# Tuning a minibinder against a SocA-like Panacea domain

How do you cover a hydrophobic patch that has acidic residues at its edges? That is the problem posed by this site on a bacterial antitoxin SocA-like Panacea domain-containing protein, where aromatic rings lie near hydroxyl groups and carboxylates that are costly to strip of water. However plausible they look, the structures and binding effects below are all computed rather than measured.

Target sequence: MANVFDAARYILLKTGEISTWKLQKLCYYAQAWTLAWTGKPLFPEDFEAWRNGPVCRPLFARHKGMYSVTEDFLPDGNIDALTADEKDSIDTVLSAYGAMEPYQLRAQTHAETPWKAARGSLDEMAFSDSVISKEAIGAYYGAL

Starting minibinder, 71 residues: QAKKKFTKEERERLKRRRLLIYTLAYKEAVEKAKKDYDESGGKITKKDLDRALEKAEKTYEELLATVAAIA

Here is the predicted structure of the unmutated complex.
Amino acid sequence: MANVFDAARYILLKTGEISTWKLQKLCYYAQAWTLAWTGKPLFPEDFEAWRNGPVCRPLFARHKGMYSVTEDFLPDGNIDALTADEKDSIDTVLSAYGAMEPYQLRAQTHAETPWKAARGSLDEMAFSDSVISKEAIGAYYGAL
Amino acid sequence: QAKKKFTKEERERLKRRRLLIYTLAYKEAVEKAKKDYDESGGKITKKDLDRALEKAEKTYEELLATVAAIA
């Protein structure tokens, strides 16, 4: 199974330079739609329901302090760990979401059940690092 | 960008997945534009809303054309 760095490097090879927060959202939707379509995760790393949307903490640790990135910040990402079907899923997500601005992707995640349910009754400005379960993600996007 | 050759079954699966996501992205763009307009307190004009809706529709039509081209 690929890890999030493999998927993120593949995304960056396709998009070129993008903001770190846009990368996080694209990785989230890549995982979300893979779970919806196959029932299996694209990568094992979880997303947490941070104030500004779903964040993969291991990925954040790599880009912390950076505004934008290219594939070069993940030299250890192995795109050959991705299957052809997994690459197709990422390509599909990029076709739909890749041109969206980070604020649009953030607003979309805030409106969707997985992030909202993991936040519970917290207001939008409260800190939270609650995990958004893969089961919740697969159920929501699979029912769309 | 076009990739490797796909079987007929793979192409149909790709088309269904793309159609689903593009339609959802379009619906969300429309909902966002309307919500921004309603919540702007008049700062977003009706003409601005109509431009946003027109742009969303054009983007959607362009993406649908790419799905048809897969076949």

The binder meets the target mainly through its first helix. Every substitution is in the binder, and each candidate is built from the running best and compared with it.

## The polar edges and the hydrophobic center

Let's talk about E28Q. It is predicted to help binding and becomes the running best. The binder's Glu28 hydrogen-bonds to target Gln108 but also sits near the negative charge of target Glu112. Gln28 keeps the hydrogen bond without the charge. Relief from repulsion probably outweighs the packing lost against Gln108 and between binder Leu20 and target Trp33.

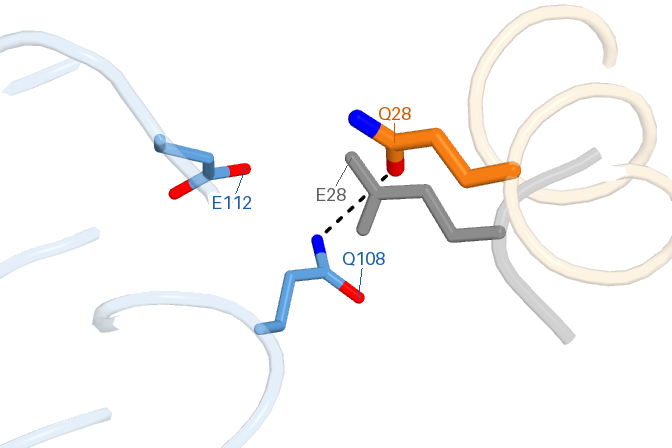
E28Q, with the old side chain in gray, the new one in orange, and target Gln108 and Glu112 in blue. Only one of the repeated predictions is pictured each time, with dashes for its possible hydrogen bonds; the text follows the consensus of the predictions, so the two can differ.

For I21R, the computed call is strongly unfavorable. Binder Ile21 nestles among target Trp33, Trp37, Val93, Ala96 and Tyr97. The arginine variant cannot be placed reliably, so there are no new contacts to read, but burying a charge in such nonpolar surroundings is likely to be expensive.

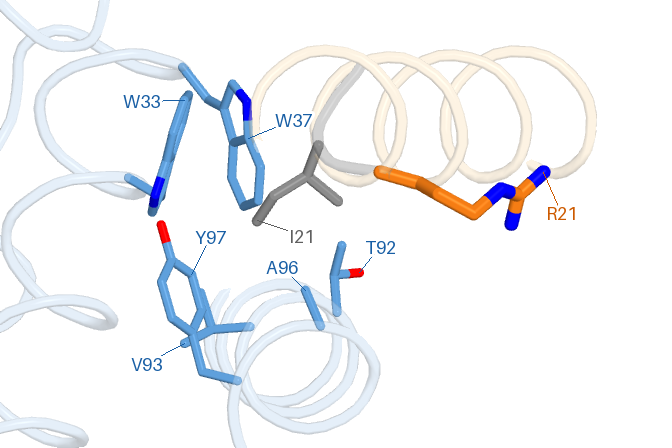
I21R among target Trp33, Trp37, Val93, Ala96 and Tyr97.

Once L14K is introduced, the design becomes a tighter binder in the model, and the substitution is kept. Leu14, on the first helix, has no consistent partner, whereas Lys14 lies against target Asp88 and forms a salt bridge with it. That pairing plausibly explains the gain. Elsewhere, binder Leu20 regains target Trp33, while binder Ile21 loses target Trp37.

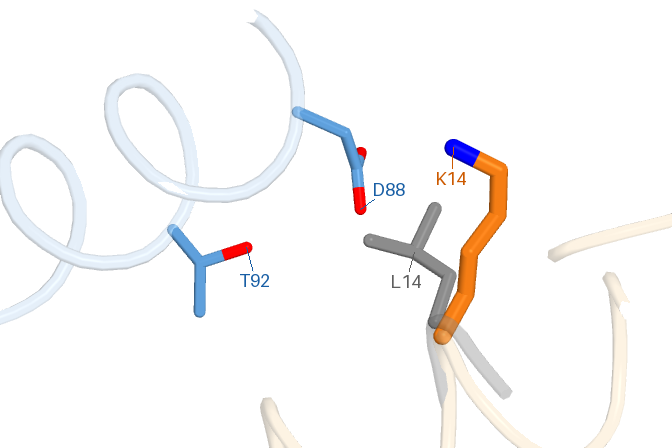
L14K beside target Asp88 and Thr92.

The I21W candidate is predicted to be a far worse binder than the running best. Isoleucine's fit against target Trp33, Val93, Ala96 and Tyr97 gives way to an uncertain binding arrangement. Tryptophan is hydrophobic too, so that property alone seems insufficient. Like arginine, it is larger than isoleucine, which suggests that room is limited here.

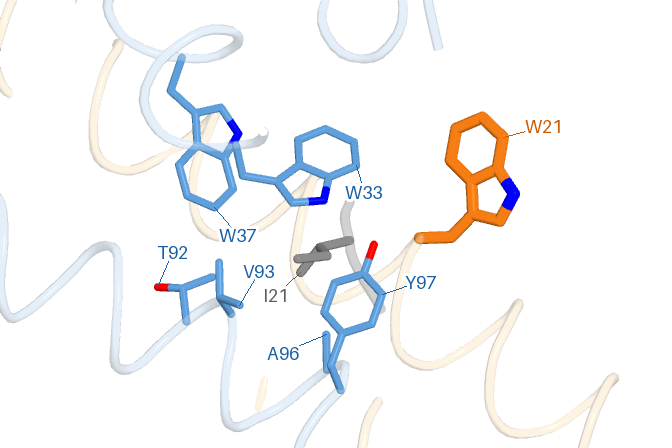
I21W among target Trp33, Trp37, Val93, Ala96 and Tyr97.

## The acidic edge, its neighbors and the periphery

Take R13E next. It leaves predicted binding about the same, so Arg13 stays. The binder's arginine forms a salt bridge with target Asp85, while glutamate finds no lasting partner. Binder Ile21 recovers its contact with target Trp37, which may compensate, or the bridge may simply be worth little.

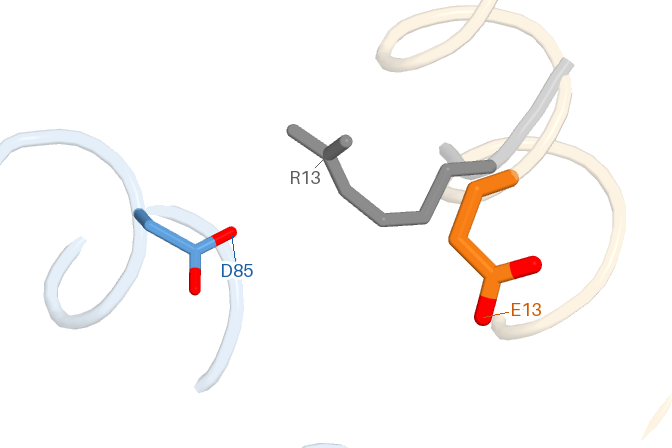
R13E near target Asp85.

The computed verdict on Y22S is strongly unfavorable. Binder Tyr22 hydrogen-bonds to target Ser95 and rests against both Ser95 and Ala96. Serine also has a hydroxyl, but it is much shorter and only grazes Ala96. Binder Arg13 and Arg17 lose their bridges to target Asp85 as well, and binder Arg18 loses its hydrogen bond to target Thr92. The ring may therefore help seat this whole stretch of helix.

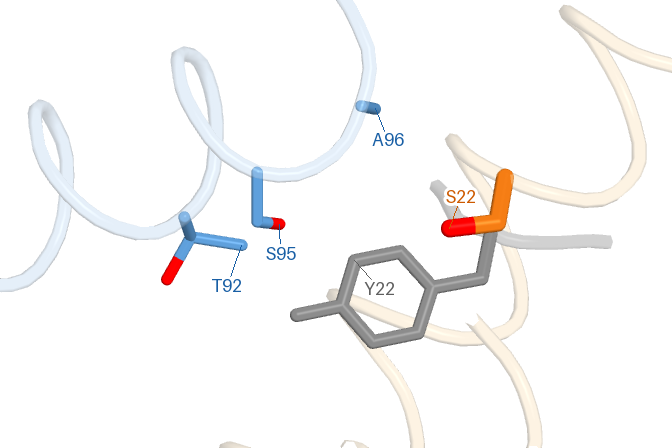
Y22S beside target Thr92, Ser95 and Ala96.

With K4V in place, the modelled binder is neither tighter nor weaker, and the running best stands. Position 4 lies in a loop near the binder's N terminus, where neither lysine nor valine engages the target consistently.

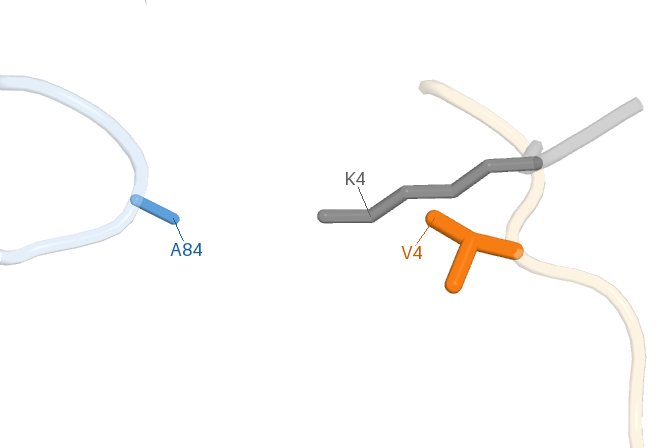
K4V with target Ala84.

The R17F candidate is expected to bind far worse than the running best. Binder Arg17 does two jobs, leaning on target Trp37 and pairing with target Asp85. Phenylalanine yields no dependable model of the complex. Its ring could in principle meet a tryptophan, but it cannot supply the charge that this boundary between aromatic and acidic residues seems to need.

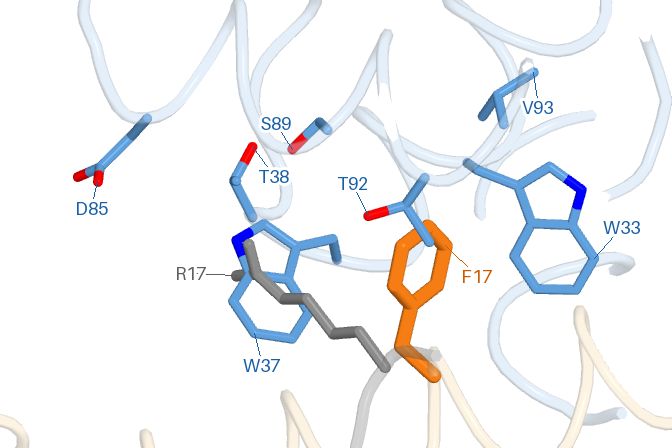
R17F with surrounding target residues, including Trp33, Trp37 and Asp85.

Now consider F6L. It makes no real difference to predicted binding and is not kept. Neither phenylalanine nor leucine holds a steady target contact from this binder loop, so there is apparently little to gain or lose.

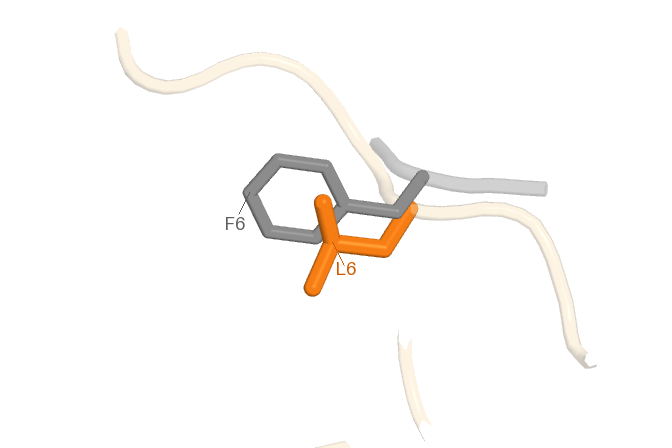
F6L, with no target residue close enough to draw.

For D36E, the computed call is neutral, and Asp36 remains. The substitution lengthens an acidic side chain farther along the binder's first helix, but neither version finds a regular partner on the target.

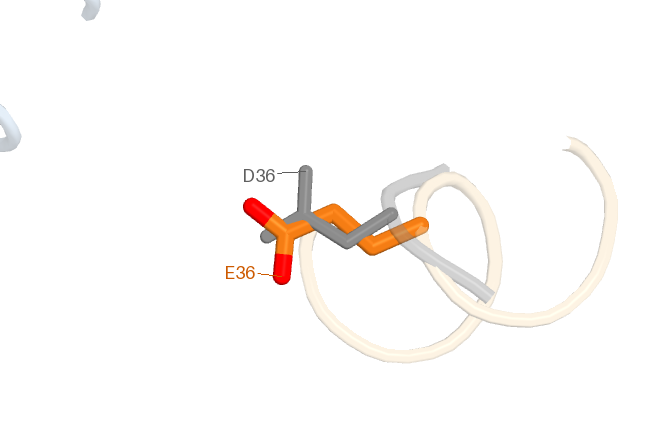
D36E, with no target residue within drawing range.

Once R13D is introduced, predicted binding is neither stronger nor weaker, so the running best is unchanged. Position 13 again loses its bridge to target Asp85, but this time binder Lys14 takes up that partner. Binder Phe6 and Ile21 gain contacts with target Ala84 and Trp37, respectively, while binder Leu20 leaves target Trp33. With both acidic replacements tolerated, the Arg13 bridge looks dispensable.

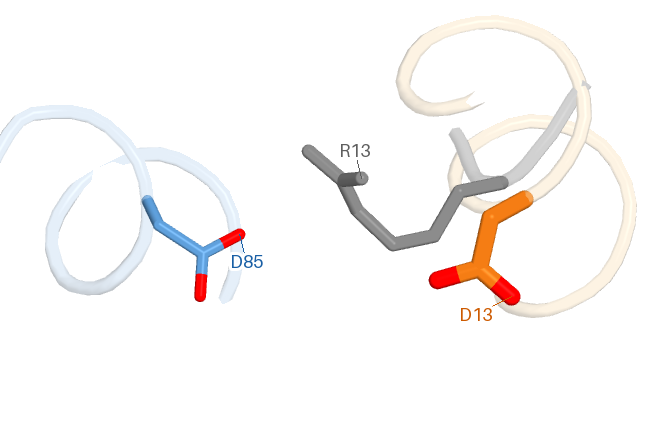
R13D near target Asp85.

## Along the binding helix and across to the second helix

The candidate combining L24V and T66Q is predicted to bind about as well as the running best, and is not carried forward. Binder Val24 touches target Trp33 and Leu144 just as leucine does, and binder Ile21 regains target Trp37. Position 66, on the second helix, has no persistent target contact with either side chain. The smaller valine appears adequate, although the two substitutions are not tested separately.

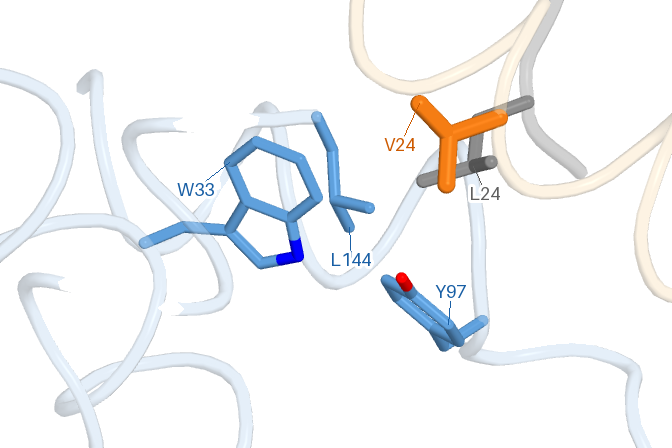
L24V beside target Trp33, Tyr97 and Leu144.

Let's turn to R18M. It hurts predicted binding badly. Binder Arg18 forms a salt bridge with target Asp88, and both lies against and hydrogen-bonds to target Thr92. Methionine merely brushes Thr92 and Ser95. The binder shifts, bringing its Leu20 against target Leu144 while its Arg13 and Arg17 lose their bridges to target Asp85. Arginine's charged tip probably helps hold the helix in register.

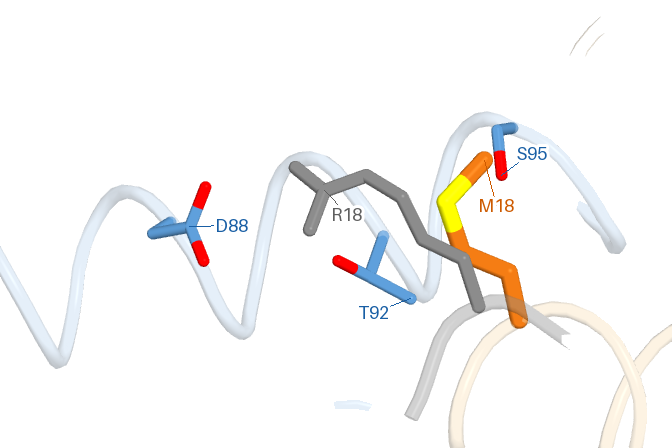
R18M beside target Asp88, Thr92 and Ser95.

Evaluated together, L24V and A25V get a favorable prediction, and both enter the running best. Binder Val24 keeps the contacts with target Trp33 and Leu144. Val25 reaches target Tyr97, where alanine has no steady contact, and binder Ile21 again picks up target Trp37. Since the earlier pair containing L24V is neutral, the added packing at position 25 is a plausible explanation, but A25V is never tested alone and the gain belongs to the pair.

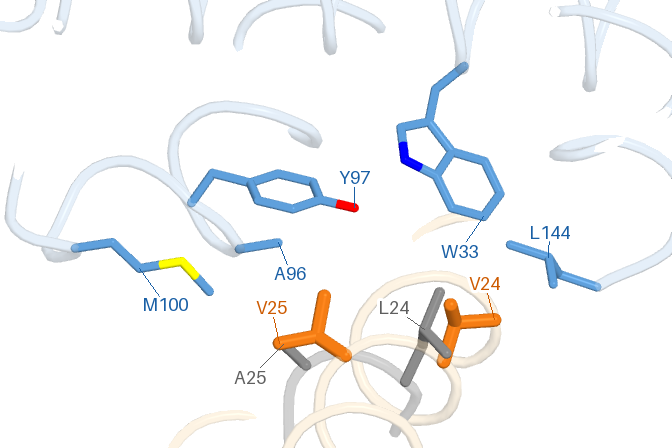
L24V and A25V with target Trp33, Ala96, Tyr97, Met100 and Leu144.

With Y22V, the design becomes a much weaker binder in the model. Valine cannot make tyrosine's hydrogen bond to target Ser95 and scarcely reaches target Ala96. Binder Arg17 loses its bridge to target Asp85, and binder Arg18 loses its polar links to target Asp88 and Thr92. Short side chains thus fare poorly here whether polar or nonpolar, which points to tyrosine's reach, perhaps together with its hydroxyl.

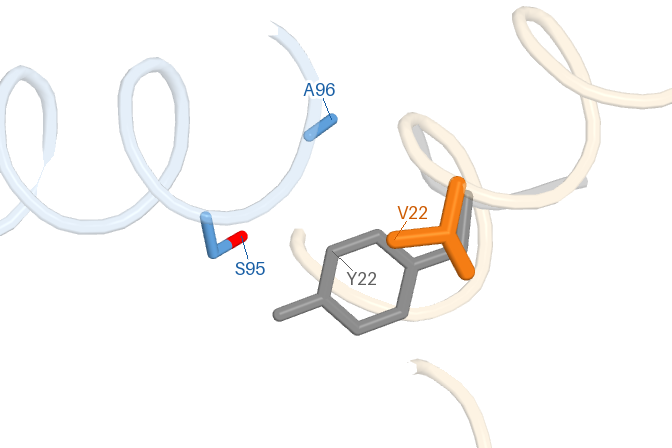
Y22V beside target Ser95 and Ala96.

The candidate carrying R17A and L63V is a far worse predicted binder than the running best. Binder Ala17 still touches target Trp37, but the bridge to target Asp85 is gone. On the second helix, leucine and valine at position 63 both only skim target Ser95. The lost bridge is the likelier cause and would agree with R17F, though a contribution from L63V cannot be excluded.

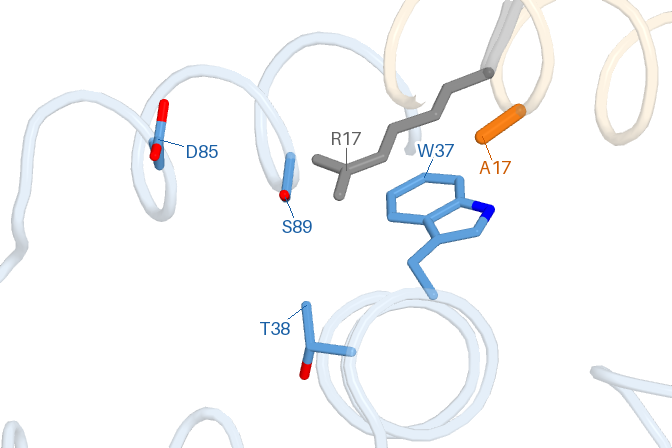
R17A with target Trp37, Thr38, Asp85 and Ser89.

## The interface as a whole

The best design overall carries L14K, L24V, A25V and E28Q. It is predicted to bind far better than the start, and its interface is modelled with confidence.

Final sequence: QAKKKFTKEERERKKRRRLLIYTVVYKQAVEKAKKDYDESGGKITKKDLDRALEKAEKTYEELLATVAAIA

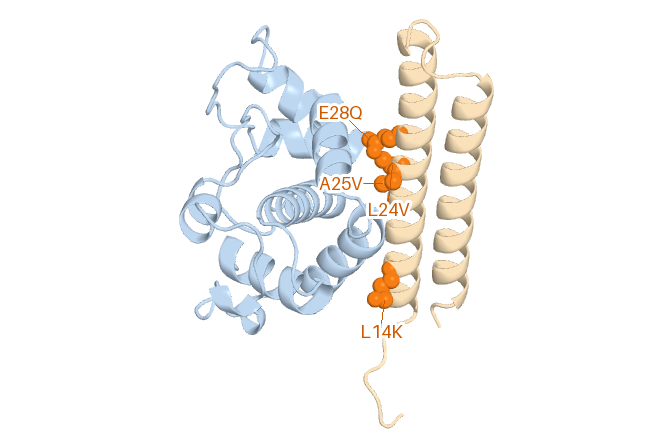
The final complex, with the target in pale blue, the binder in pale orange, and side chains that differ from the start as orange spheres.

The predictions favor a helix with compact hydrophobic side chains at its center. Binder Ile21 fits among target Trp33, Trp37, Val93, Ala96 and Tyr97, supported by binder Leu20, Val24 and Val25. Beside them, binder Tyr22 supplies a ring and hydroxyl that reach target Ser95 and Ala96.

At the edge formed by target Asp85 and Asp88, they favor long, positive side chains at binder positions 14, 17 and 18. At the opposite edge, they prefer a neutral amide at binder position 28, which in the final model hydrogen-bonds to target Gln108 and Glu112. Binder positions 4, 6, 13 and 36 tolerate the substitutions tried.

To preserve predicted binding, avoid bulky or charged replacements at position 21, short side chains at 22, uncharged replacements for the arginines at 17 and 18, and a negative charge at 28.